The target in these notes was the JAB domain-containing protein from Lactiplantibacillus plantarum, possibly only one domain of it, and the binder was a minibinder of 76 residues. All structures and binding effects described here are computed estimates, not measurements, and would need experiments to confirm them.

Target sequence: MGQVYGSEQLGAVLARDFANLEQEQLQLLCLDTKNQVIKRQVFFQGTLNSCPAQPREIIKVALTTPTARVVIAHNHPSGDVTPSKKDVEFTKRLQLACELMGLPLLDSFIIGVNDYFSFAEQGVLNCNTDS

Starting binder sequence: QSLFSISMEFFRRVREAVHRAMHATGEEQDESIEELERLIERLESSGGENSEFIKFLVEILKLALEVLRERRRRRR

Predicted structure:
Amino acid sequence: MGQVYGSEQLGAVLARDFANLEQEQLQLLCLDTKNQVIKRQVFFQGTLNSCPAQPREIIKVALTTPTARVVIAHNHPSGDVTPSKKDVEFTKRLQLACELMGLPLLDSFIIGVNDYFSFAEQGVLNCNTDS
Amino acid sequence: QSLFSISMEFFRRVREAVHRAMHATGEEQDESIEELERLIERLESSGGENSEFIKFLVEILKLALEVLRERRRRRR
């Protein structure tokens, strides 16, 4: 996973790494100032009845290392990478929380089987905001 | 536009307060924690017209306080 060069490179790596997961899993990638991945944390492995991946928990983990910026990714086991309304709302809430805490959210990915959706590529992450 | 402008200006001010607090050291860290505590009290006491945006800011300010209190505890 090492060095992040851009959303296409990272999306391809994540599509491979998330391959064959049967349940939704969210991962936090903590990047240093050189866009090296210095920490990867898996959140929630639960079923439909729990969702522990809240912005505050994600940020607390990111602050355990010298993190300059973060990326999140989660898979849709169905293979459909279209973000749900909840995915968009969560990502936007996380983005604002990260901004307040000085940990810019570089991107959010939804991973399918051989496919990904990048919020940054599609302009969803920075809608009507500047940074 | 004025309502949107007020919300974004206020967000920026909150962000700056958190930024100062997260970079404070020594005695400034304690002062910054108290500043954030007062800000939370003000926002919660404005209550009757709470927007979801204000509730979100309070949630994040409480996260910032938790982080700063943990850092203070480690510093001893």

The site posed a mixed chemical problem. Its middle was greasy, built from the target's Ile59, Leu63, Leu96, Ala97, Leu100 and Met101, while charged residues stood around it: Arg56, Lys60 and Arg93 on the basic side, Glu99 on the acidic side. A binder therefore had to cover nonpolar surface and still give the charges suitable partners.

The starting binder approached with two helices. From helix 1, Phe11, Val14, Arg15, Val18 and Met22 reached the target's Glu99, Leu100, Met101 and Leu63, with Arg15 forming a salt bridge to Glu99. From helix 3, Phe56 covered Arg93 and Ala97, Ile60 covered Ala97 and Leu100, Leu63 lay over Arg56, Ile59 and Lys60, Ala64 touched Met101, Val67 touched the target's Leu63, and Glu66 formed a salt bridge with Arg56. Helix 2 made no listed contact. Each mutant below was built on the best design so far, called the parent.

The mutant carrying Phe56 to Asp and Ala64 to Arg, both in helix 3, was set against the parent, and its predicted binding was found to be inferior. The parent was kept. Phe56 had covered the target's Arg93 and Ala97, and Ala64 had touched Met101; the mutant gave no trustworthy model of either new contact. A likely reason is that two charged side chains were put where the parent had used nonpolar ones.

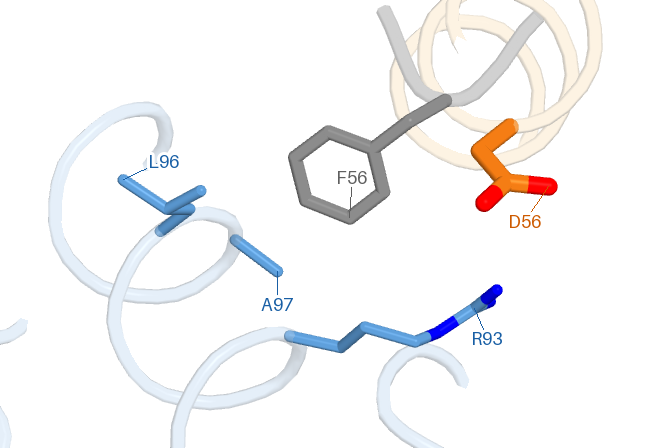
Close-up of Phe56 to Asp, laid onto the parent's pose, with the old side chain in gray, the new one in orange, and the target's Arg93, Leu96 and Ala97 in blue. Each close-up shows one of several predicted models, with close polar atoms joined by dashes; the discussion ignores those that don't recur across predictions.

What Arg15 to Gln in helix 1 and Ala64 to Leu in helix 3 did together to predicted binding, relative to the parent, was essentially nothing, and neither was carried forward. Arg15 had paired with the target's Glu99 and lain on Leu100. Gln15 lost the salt bridge but hydrogen-bonded to the backbone of Glu99 and stayed on Leu100. Leu64 still met Met101. Nearby, the binder's Leu57 gained Leu100 and Glu59 gained Arg56, while Phe11 lost Glu99. These gains and losses may have cancelled.

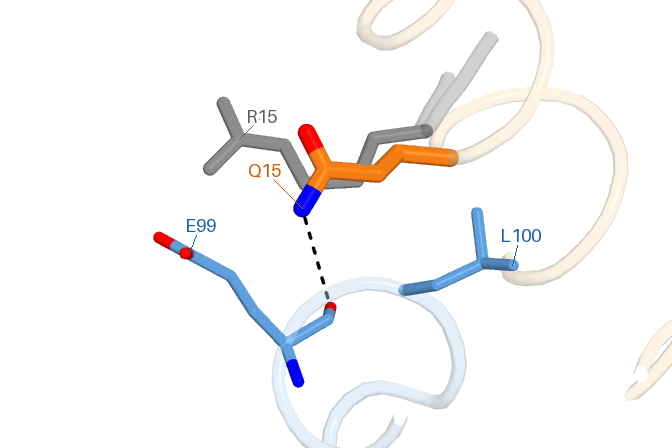
Close-up of Arg15 to Gln, with the target's Glu99 and Leu100.

Computed for Glu66 to Lys with Glu70 to Met, both in helix 3: weaker binding to the target. The parent stayed. Glu66 had held the target's Arg56 in a salt bridge, whereas Lys66 made no steady contact. Residue 70 had none before or after. The simplest inference is charge: a basic side chain cannot pair with a basic arginine, and would tend to repel it. Still, the two mutations were tested only as a pair.

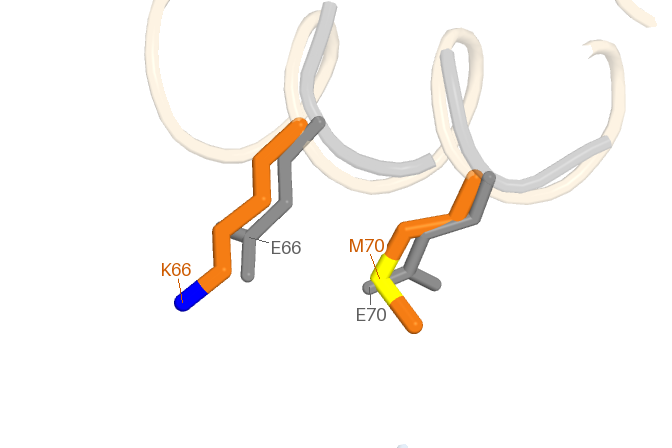
Close-up of Glu66 to Lys and Glu70 to Met, with the old binder laid onto the new pose and no target residue close enough to be drawn.

The next mutant combined Phe11 to Asn and Val14 to Ile in helix 1 with Ile60 to Val and Glu66 to Asp in helix 3, a set that likely disfavored complex formation. The parent was unchanged. In it, Phe11 had covered the target's Glu99 and Leu100, Val14 had covered Leu100, Ile60 had covered Ala97 and Leu100, and Glu66 had paired with Arg56. No reliable contacts could be modelled for the replacements. Exchanging a large aromatic ring for polar Asn may have cost greasy contact, but with four mutations at once the blame cannot be divided.

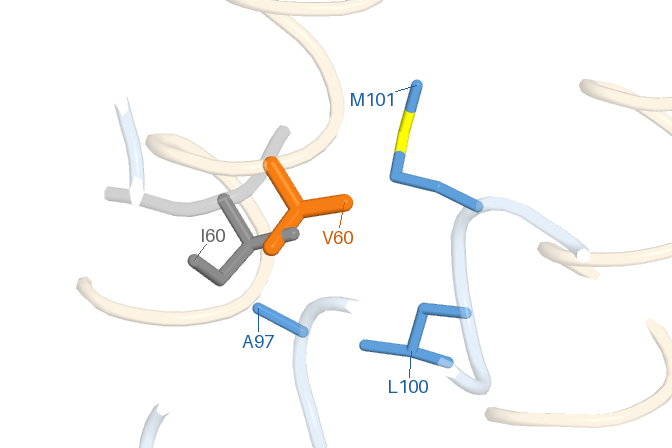
Close-up of Ile60 to Val, with the target's Ala97, Leu100 and Met101.

Introducing Glu70 to Ala into the binder left its predicted affinity for the target unchanged, and the parent was retained. This helix 3 position made no steady contact with either side chain, so there was little for the mutation to disturb. The result suggests that the acid at 70 mattered little, although Ala is not a test of the Met tried there earlier.

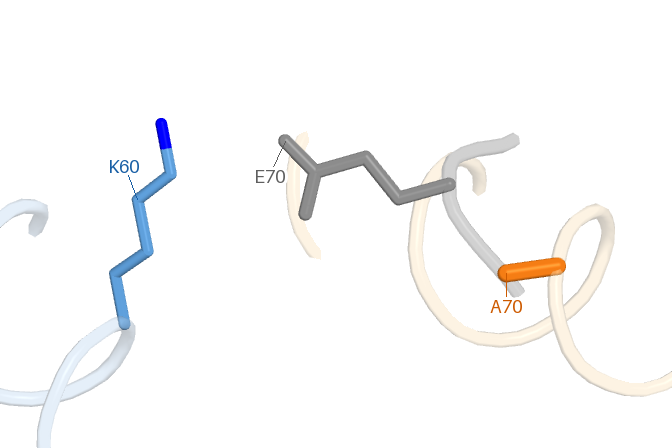
Close-up of Glu70 to Ala, with the target's Lys60.

The Arg15 to Trp mutant was set against the parent, and its predicted binding was found to be far inferior. It was not carried forward. Arg15, in helix 1, had met the target's Glu99 and Leu100 and paired with the acid; no dependable pose emerged for Trp15. Loss of the charge is unlikely to be the whole story, since uncharged Gln15, tested with Leu64, had held level. The bulk of the rigid indole ring may have been the added difficulty.

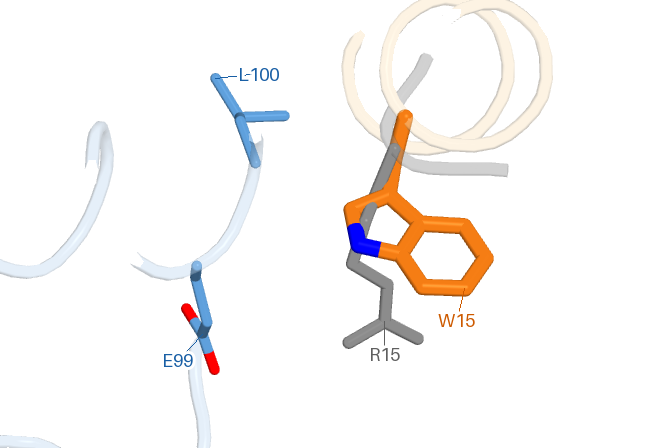
Close-up of Arg15 to Trp, with the target's Glu99 and Leu100.

What Ser2 to His in the leading loop, Met22 to Arg in helix 1, Glu34 to Ala in helix 2 and Ala64 to Leu in helix 3 did together to predicted binding, relative to the parent, was to improve it. All four were carried forward in a new parent. Met22 had touched only the target's Leu63; Arg22 covered Leu63 and Leu103 and hydrogen-bonded to the backbone of Met101. Leu64 reached Leu63 as well as Met101. Glu59 gained a salt bridge with Arg56, while Ile60 gave up Leu100. Residues 2 and 34 made no steady contact before or after. Arg22 may have helped by combining a long side chain with hydrogen-bonding ability, but no mutant separated the four.

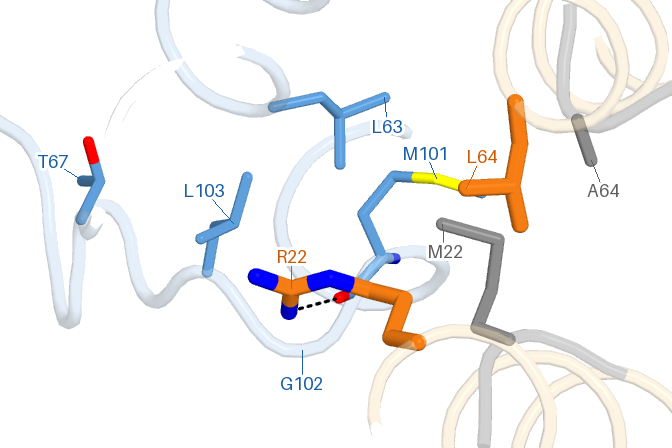
Close-up of Met22 to Arg and Ala64 to Leu, with the target's Leu63, Thr67, Met101, Gly102 and Leu103.

Computed for Arg22 to Lys in helix 1 with Phe56 to Met in helix 3: weaker binding to the target. The parent stood. Lys22 kept the hydrogen bond to the backbone of Met101 but lost the cover over the target's Leu63 and Leu103. Met56 kept Pro55 and Arg93 but lost Ala97. Elsewhere Val14 left Leu100, Arg15 no longer lay against Glu99, and Leu61 moved from Leu100 to Met101. The lost surface contact is a reasonable explanation, though it cannot be assigned to one mutation.

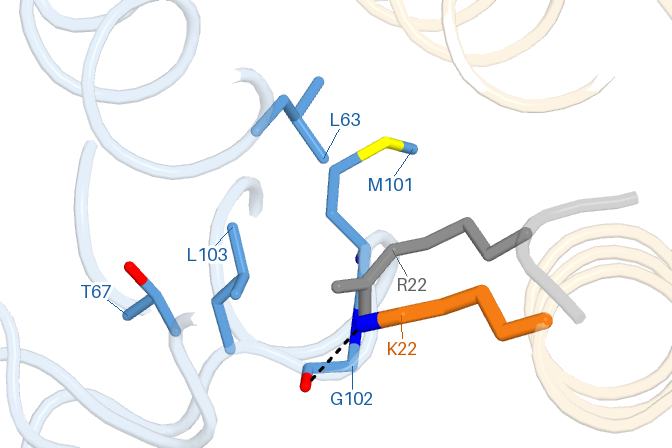
Close-up of Arg22 to Lys, with the target's Leu63, Thr67, Met101, Gly102 and Leu103.

Arg15 to Lys, a single mutation in helix 1, likely favored complex formation, and Lys15 was carried into the new parent. Both side chains lay against the target's Glu99 and Leu100, and both formed the salt bridge with Glu99. The one listed difference was elsewhere, where Phe56 gained Leu96. Keeping the positive charge fits the preserved salt bridge, but the contacts do not explain why Lys was predicted to do better than Arg.

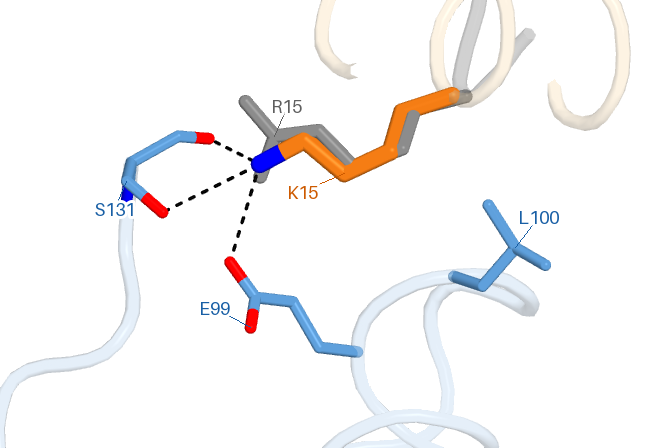
Close-up of Arg15 to Lys, with the target's Glu99, Leu100 and Ser131.

Introducing Phe11 to Tyr and Val18 to Thr in helix 1, with Leu61 to Met and Leu63 to Ile in helix 3, greatly decreased the binder's predicted affinity for the target. The parent was kept. Phe11 had covered the target's Leu96, Glu99 and Leu100, but Tyr11 kept only Leu100. Thr18 stayed on Met101 and added a hydrogen bond to the backbone of Leu100. Met61 lost Leu100, Ile63 lost Ile59, and Lys15 no longer lay against Glu99. Leu57 gained Leu100, and Arg22 gained hydrogen bonds to the backbones of Thr67 and Gly102. The new polar contacts apparently did not repay the lost nonpolar cover; which mutation cost most is unknown.

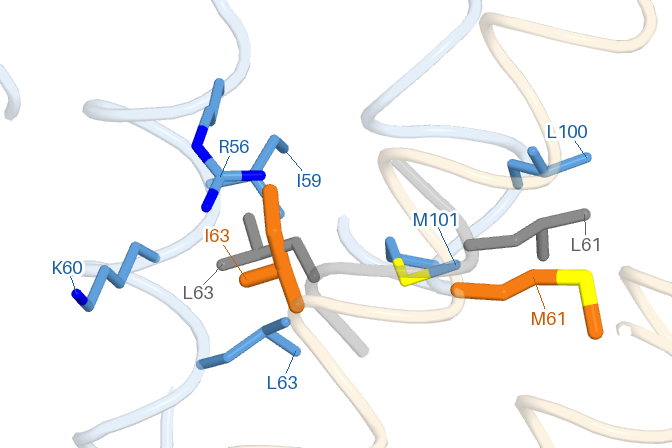
Close-up of Leu63 to Ile and Leu61 to Met, with the target's Arg56, Ile59, Lys60, Leu63, Leu100 and Met101.

The mutant with Phe53 to Asp and Phe56 to Leu, both in helix 3, was set against the parent, and its predicted binding was found to be superior. Both mutations entered the new parent. Asp53 remained against the target's Leu96, as Phe53 had been. Leu56 kept Pro55 and Arg93 but gave up Leu96 and Ala97. In exchange, the binder's Leu57 gained Leu100 and Ile60 gained Ile59, while Leu64 lost the target's Leu63. This was a trade of contacts more than a clear gain, so the contacts alone do not account for the improvement or say which mutation produced it.

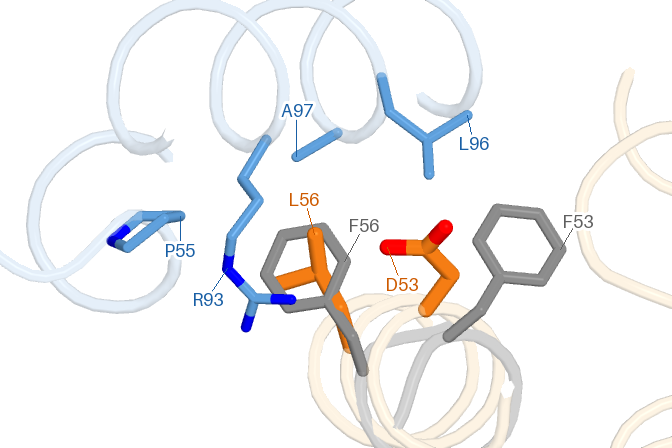
Close-up of Phe56 to Leu and Phe53 to Asp, with the target's Pro55, Arg93, Leu96 and Ala97.

What Lys55 to Gln in helix 3 did to predicted binding, relative to the parent, was essentially nothing. The mutation was not carried forward. Neither side chain made a steady contact with the target, so removing this positive charge probably left the interface much as it was.

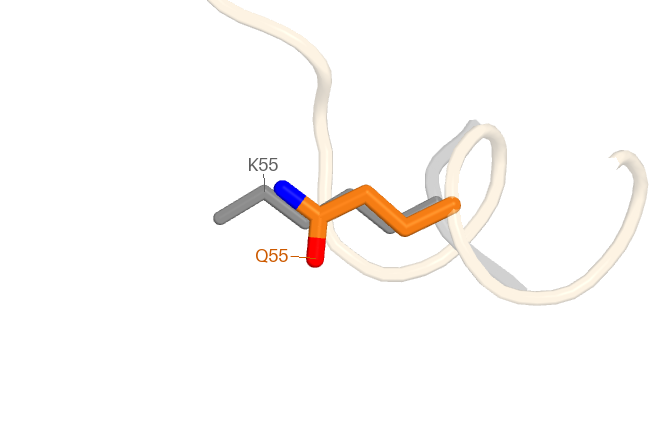
Close-up of Lys55 to Gln, with no target residue close enough to be drawn.

Computed for Leu57 to Ile with Ile60 to Met, both in helix 3: unaltered binding to the target. The parent remained. Ile57 kept Leu100 but lost Leu96. Met60 kept Arg56, Ile59, Ala97 and Leu100 but lost Met101. Around them, Leu56 gained Leu96 and Leu61 lost Leu100. All the side chains exchanged were nonpolar and of broadly similar size, which may be why the pair was tolerated.

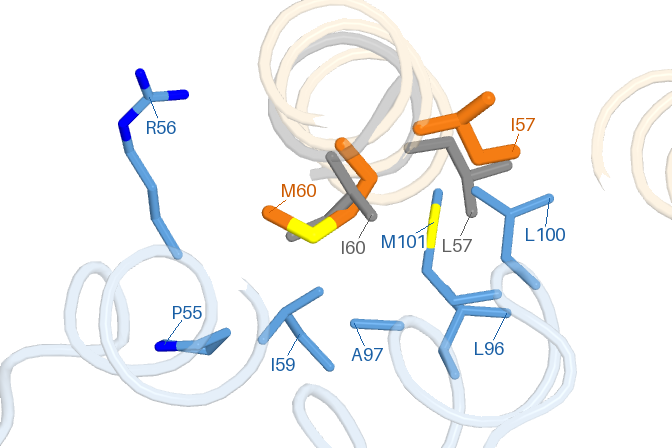
Close-up of Ile60 to Met and Leu57 to Ile, with the target's Pro55, Arg56, Ile59, Leu96, Ala97, Leu100 and Met101.

Gln29 to Leu in helix 2, combined with Ile60 to Met in helix 3, likely disfavored complex formation strongly, and the parent was retained. Residue 29 made no steady contact with either side chain. Met60 kept the target's Arg56, Ile59, Ala97 and Met101 but lost Leu100. In helix 1, Phe11 lost Leu96, Val14 lost Leu100 and Lys15 stopped lying against Glu99, while Arg22 gained hydrogen bonds to the backbones of Thr67 and Gly102. Met60 had been tolerated beside Ile57, so it is unlikely to be the sole cause, but the contacts do not show how Leu29 would do harm.

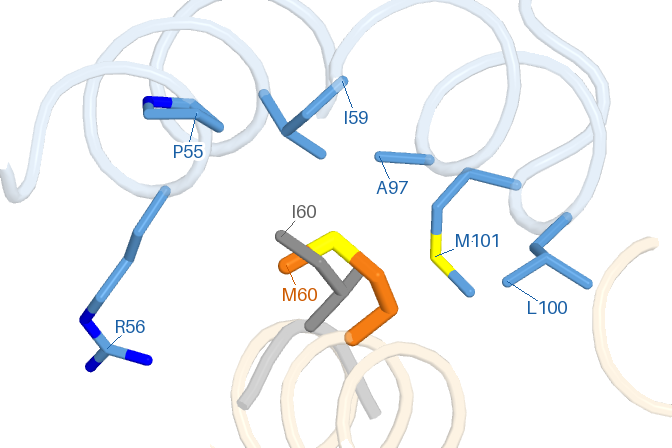
Close-up of Ile60 to Met, with the target's Pro55, Arg56, Ile59, Ala97, Leu100 and Met101.

Introducing Val18 to Ile in helix 1, with Ile60 to Phe, Leu63 to Gln and Arg71 to Val in helix 3, greatly decreased the binder's predicted affinity for the target. The parent stayed, and the modelled pose shifted. Ile18 kept Leu100 and Met101. Phe60 kept Ala97 and met Arg93 and Leu96, but left Arg56, Ile59, Leu100 and Met101. Gln63 kept only Arg56 of the four target residues Leu63 had covered. Val71 lost the hydrogen bond that Arg71 had made to the backbone of the target's Leu63. Leu64 and Val67 gained contacts, while Phe11, Lys15 and Asp53 lost some. Phe60's larger ring may have helped to move the helix, though the four mutations cannot be separated.

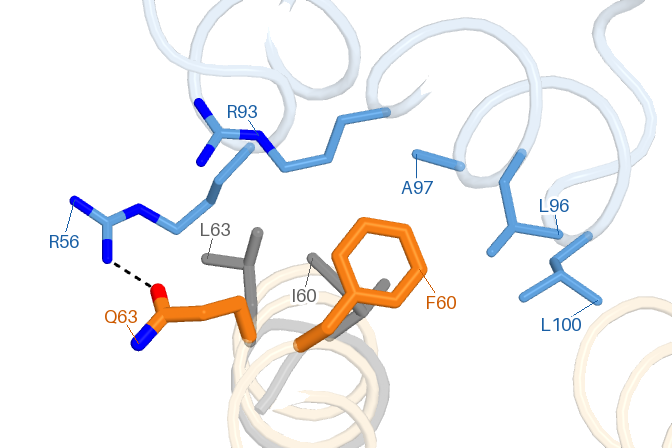
Close-up of Ile60 to Phe and Leu63 to Gln, with the old binder laid onto the new pose and the target's Arg56, Arg93, Leu96, Ala97 and Leu100.

The Gly47 to Lys mutant was set against the parent, and its predicted binding was found to be indistinguishable. It was not adopted. Position 47 lay in a loop with no steady contact to the target before or after, so the added charge probably had no close partner to help or offend.

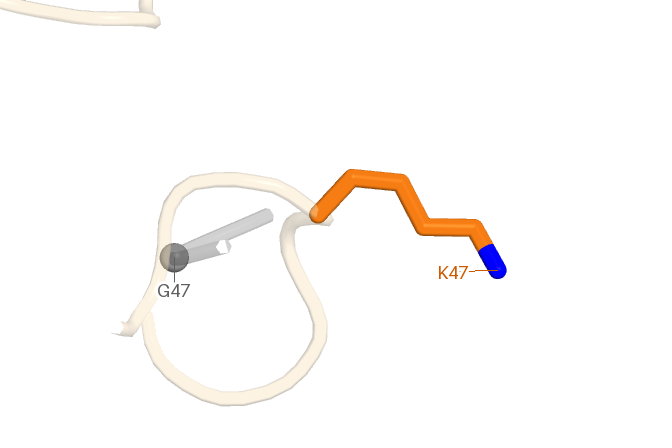
Close-up of Gly47 to Lys, with the old binder laid onto the new pose and no target residue close enough to be drawn.

What Phe4 to Lys did to predicted binding, relative to the parent, was essentially nothing, and Phe4 was kept. In the leading loop, Phe4 had rested on the target's Leu96. Lys4 made no steady contact, but the neighboring Leu3 took up Leu96 instead. That substitution of one nonpolar neighbor for another may explain the tolerance.

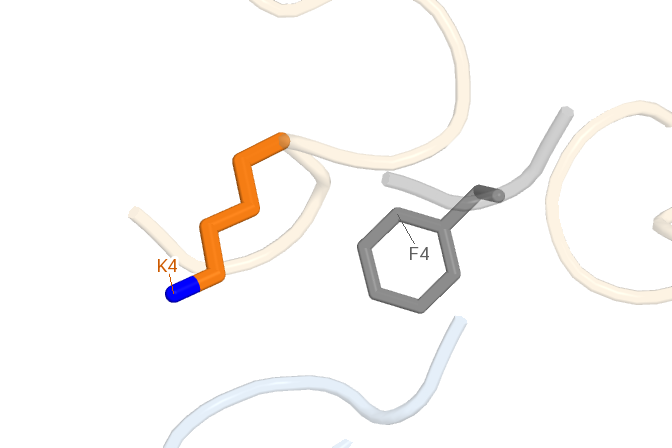
Close-up of Phe4 to Lys, with the old binder laid onto the new pose and no target residue close enough to be drawn.

Computed for Leu56 to Thr with Glu59 to Arg, both in helix 3: much weaker binding to the target. The parent was unchanged. Leu56 had covered the target's Pro55 and Arg93, and Glu59 had lain against Arg56; the mutant yielded no dependable contacts for either replacement. Placing a positive Arg59 near the positive Arg56 was probably unfavorable, but the smaller, more polar Thr56 came with it, so the loss belongs to the pair.

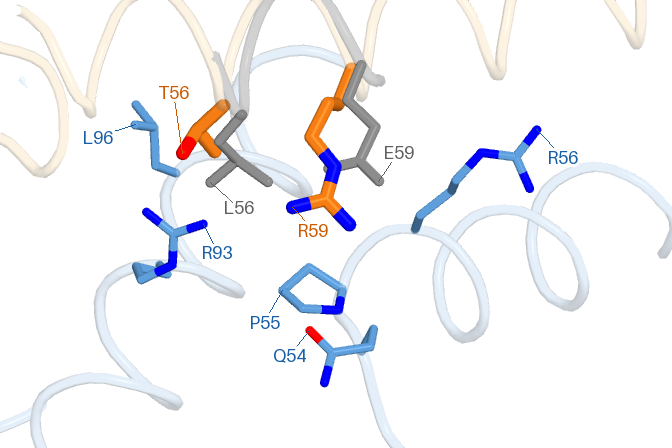
Close-up of Leu56 to Thr and Glu59 to Arg, laid onto the parent's pose, with the target's Gln54, Pro55, Arg56, Arg93 and Leu96.

Arg22 to Ser in helix 1 and Leu63 to Ala in helix 3 together likely disfavored complex formation, and neither was carried forward. Ser22 lost everything Arg22 had provided: cover over the target's Leu63 and Leu103, and the hydrogen bond to the backbone of Met101. Ala63 kept Lys60 but lost Arg56, Ile59 and the target's Leu63. Leu57 also left Leu96. Gains by Leu56 on Leu96, Ile60 on Pro55 and Glu66 in a salt bridge with Lys60 did not make up the difference. Both new side chains were probably too short to span the same surface.

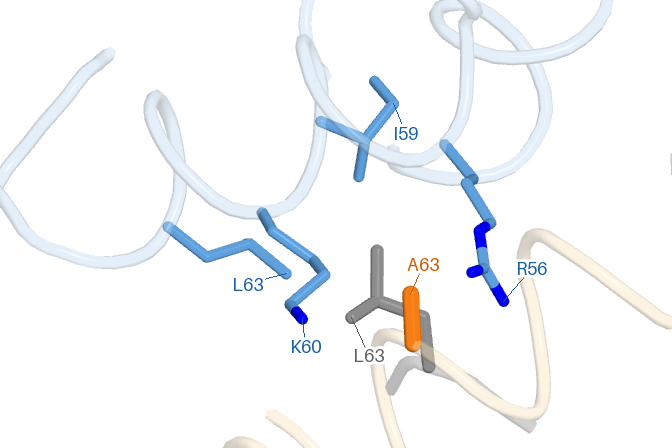
Close-up of Leu63 to Ala, with the target's Arg56, Ile59, Lys60 and Leu63.

That closed the series, and the standing parent was the best design overall. It carried His2, Lys15, Arg22, Ala34, Asp53, Leu56 and Leu64, and its predicted binding was far better than that of the starting binder.

Final binder sequence: QHLFSISMEFFRRVKEAVHRARHATGEEQDESIAELERLIERLESSGGENSEDIKLLVEILKLLLEVLRERRRRRR

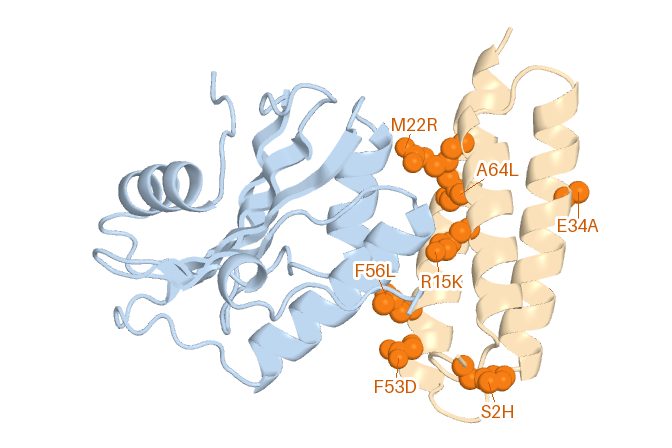
The whole final complex, with the target in pale blue, the binder in pale orange, and the side chains that differ from the start shown as orange spheres.

Taken together, the predictions favored a binder that kept the middle of this site greasy and matched the charges around it. In helix 1, Phe11, Val14 and Val18 covered the target's Leu96, Leu100 and Met101. Mutants that made 11 or 18 more polar lost ground, though always in company with other mutations. Position 15 favored a long, positive side chain facing Glu99, with Lys predicted better than Arg and Trp much worse. Position 22 favored Arg, which joined nonpolar cover to a backbone hydrogen bond; the mutants with Lys or Ser there did worse, each alongside a second mutation.

In helix 3, Leu56, Leu57, Ile60, Leu61, Leu63 and Leu64 supplied the nonpolar cover. Position 56 appeared in a winning pair as Leu, and in losing pairs as Asp, Met or Thr. Position 60 accepted Met in one pairing but not in another. At 63, a long nonpolar side chain looked preferable to Gln or Ala, again from combined mutants. Acids at 59 and 66 suited the target's Arg56, and basic replacements there accompanied losses.

Positions 47, 55 and 70 made no steady contact and tolerated the single mutations tried, so they offered little to gain. The things to avoid, as far as these predictions go, were positive charges facing Arg56, bulky aromatic side chains at 15 and perhaps 60, and polar or shortened side chains over the greasy center.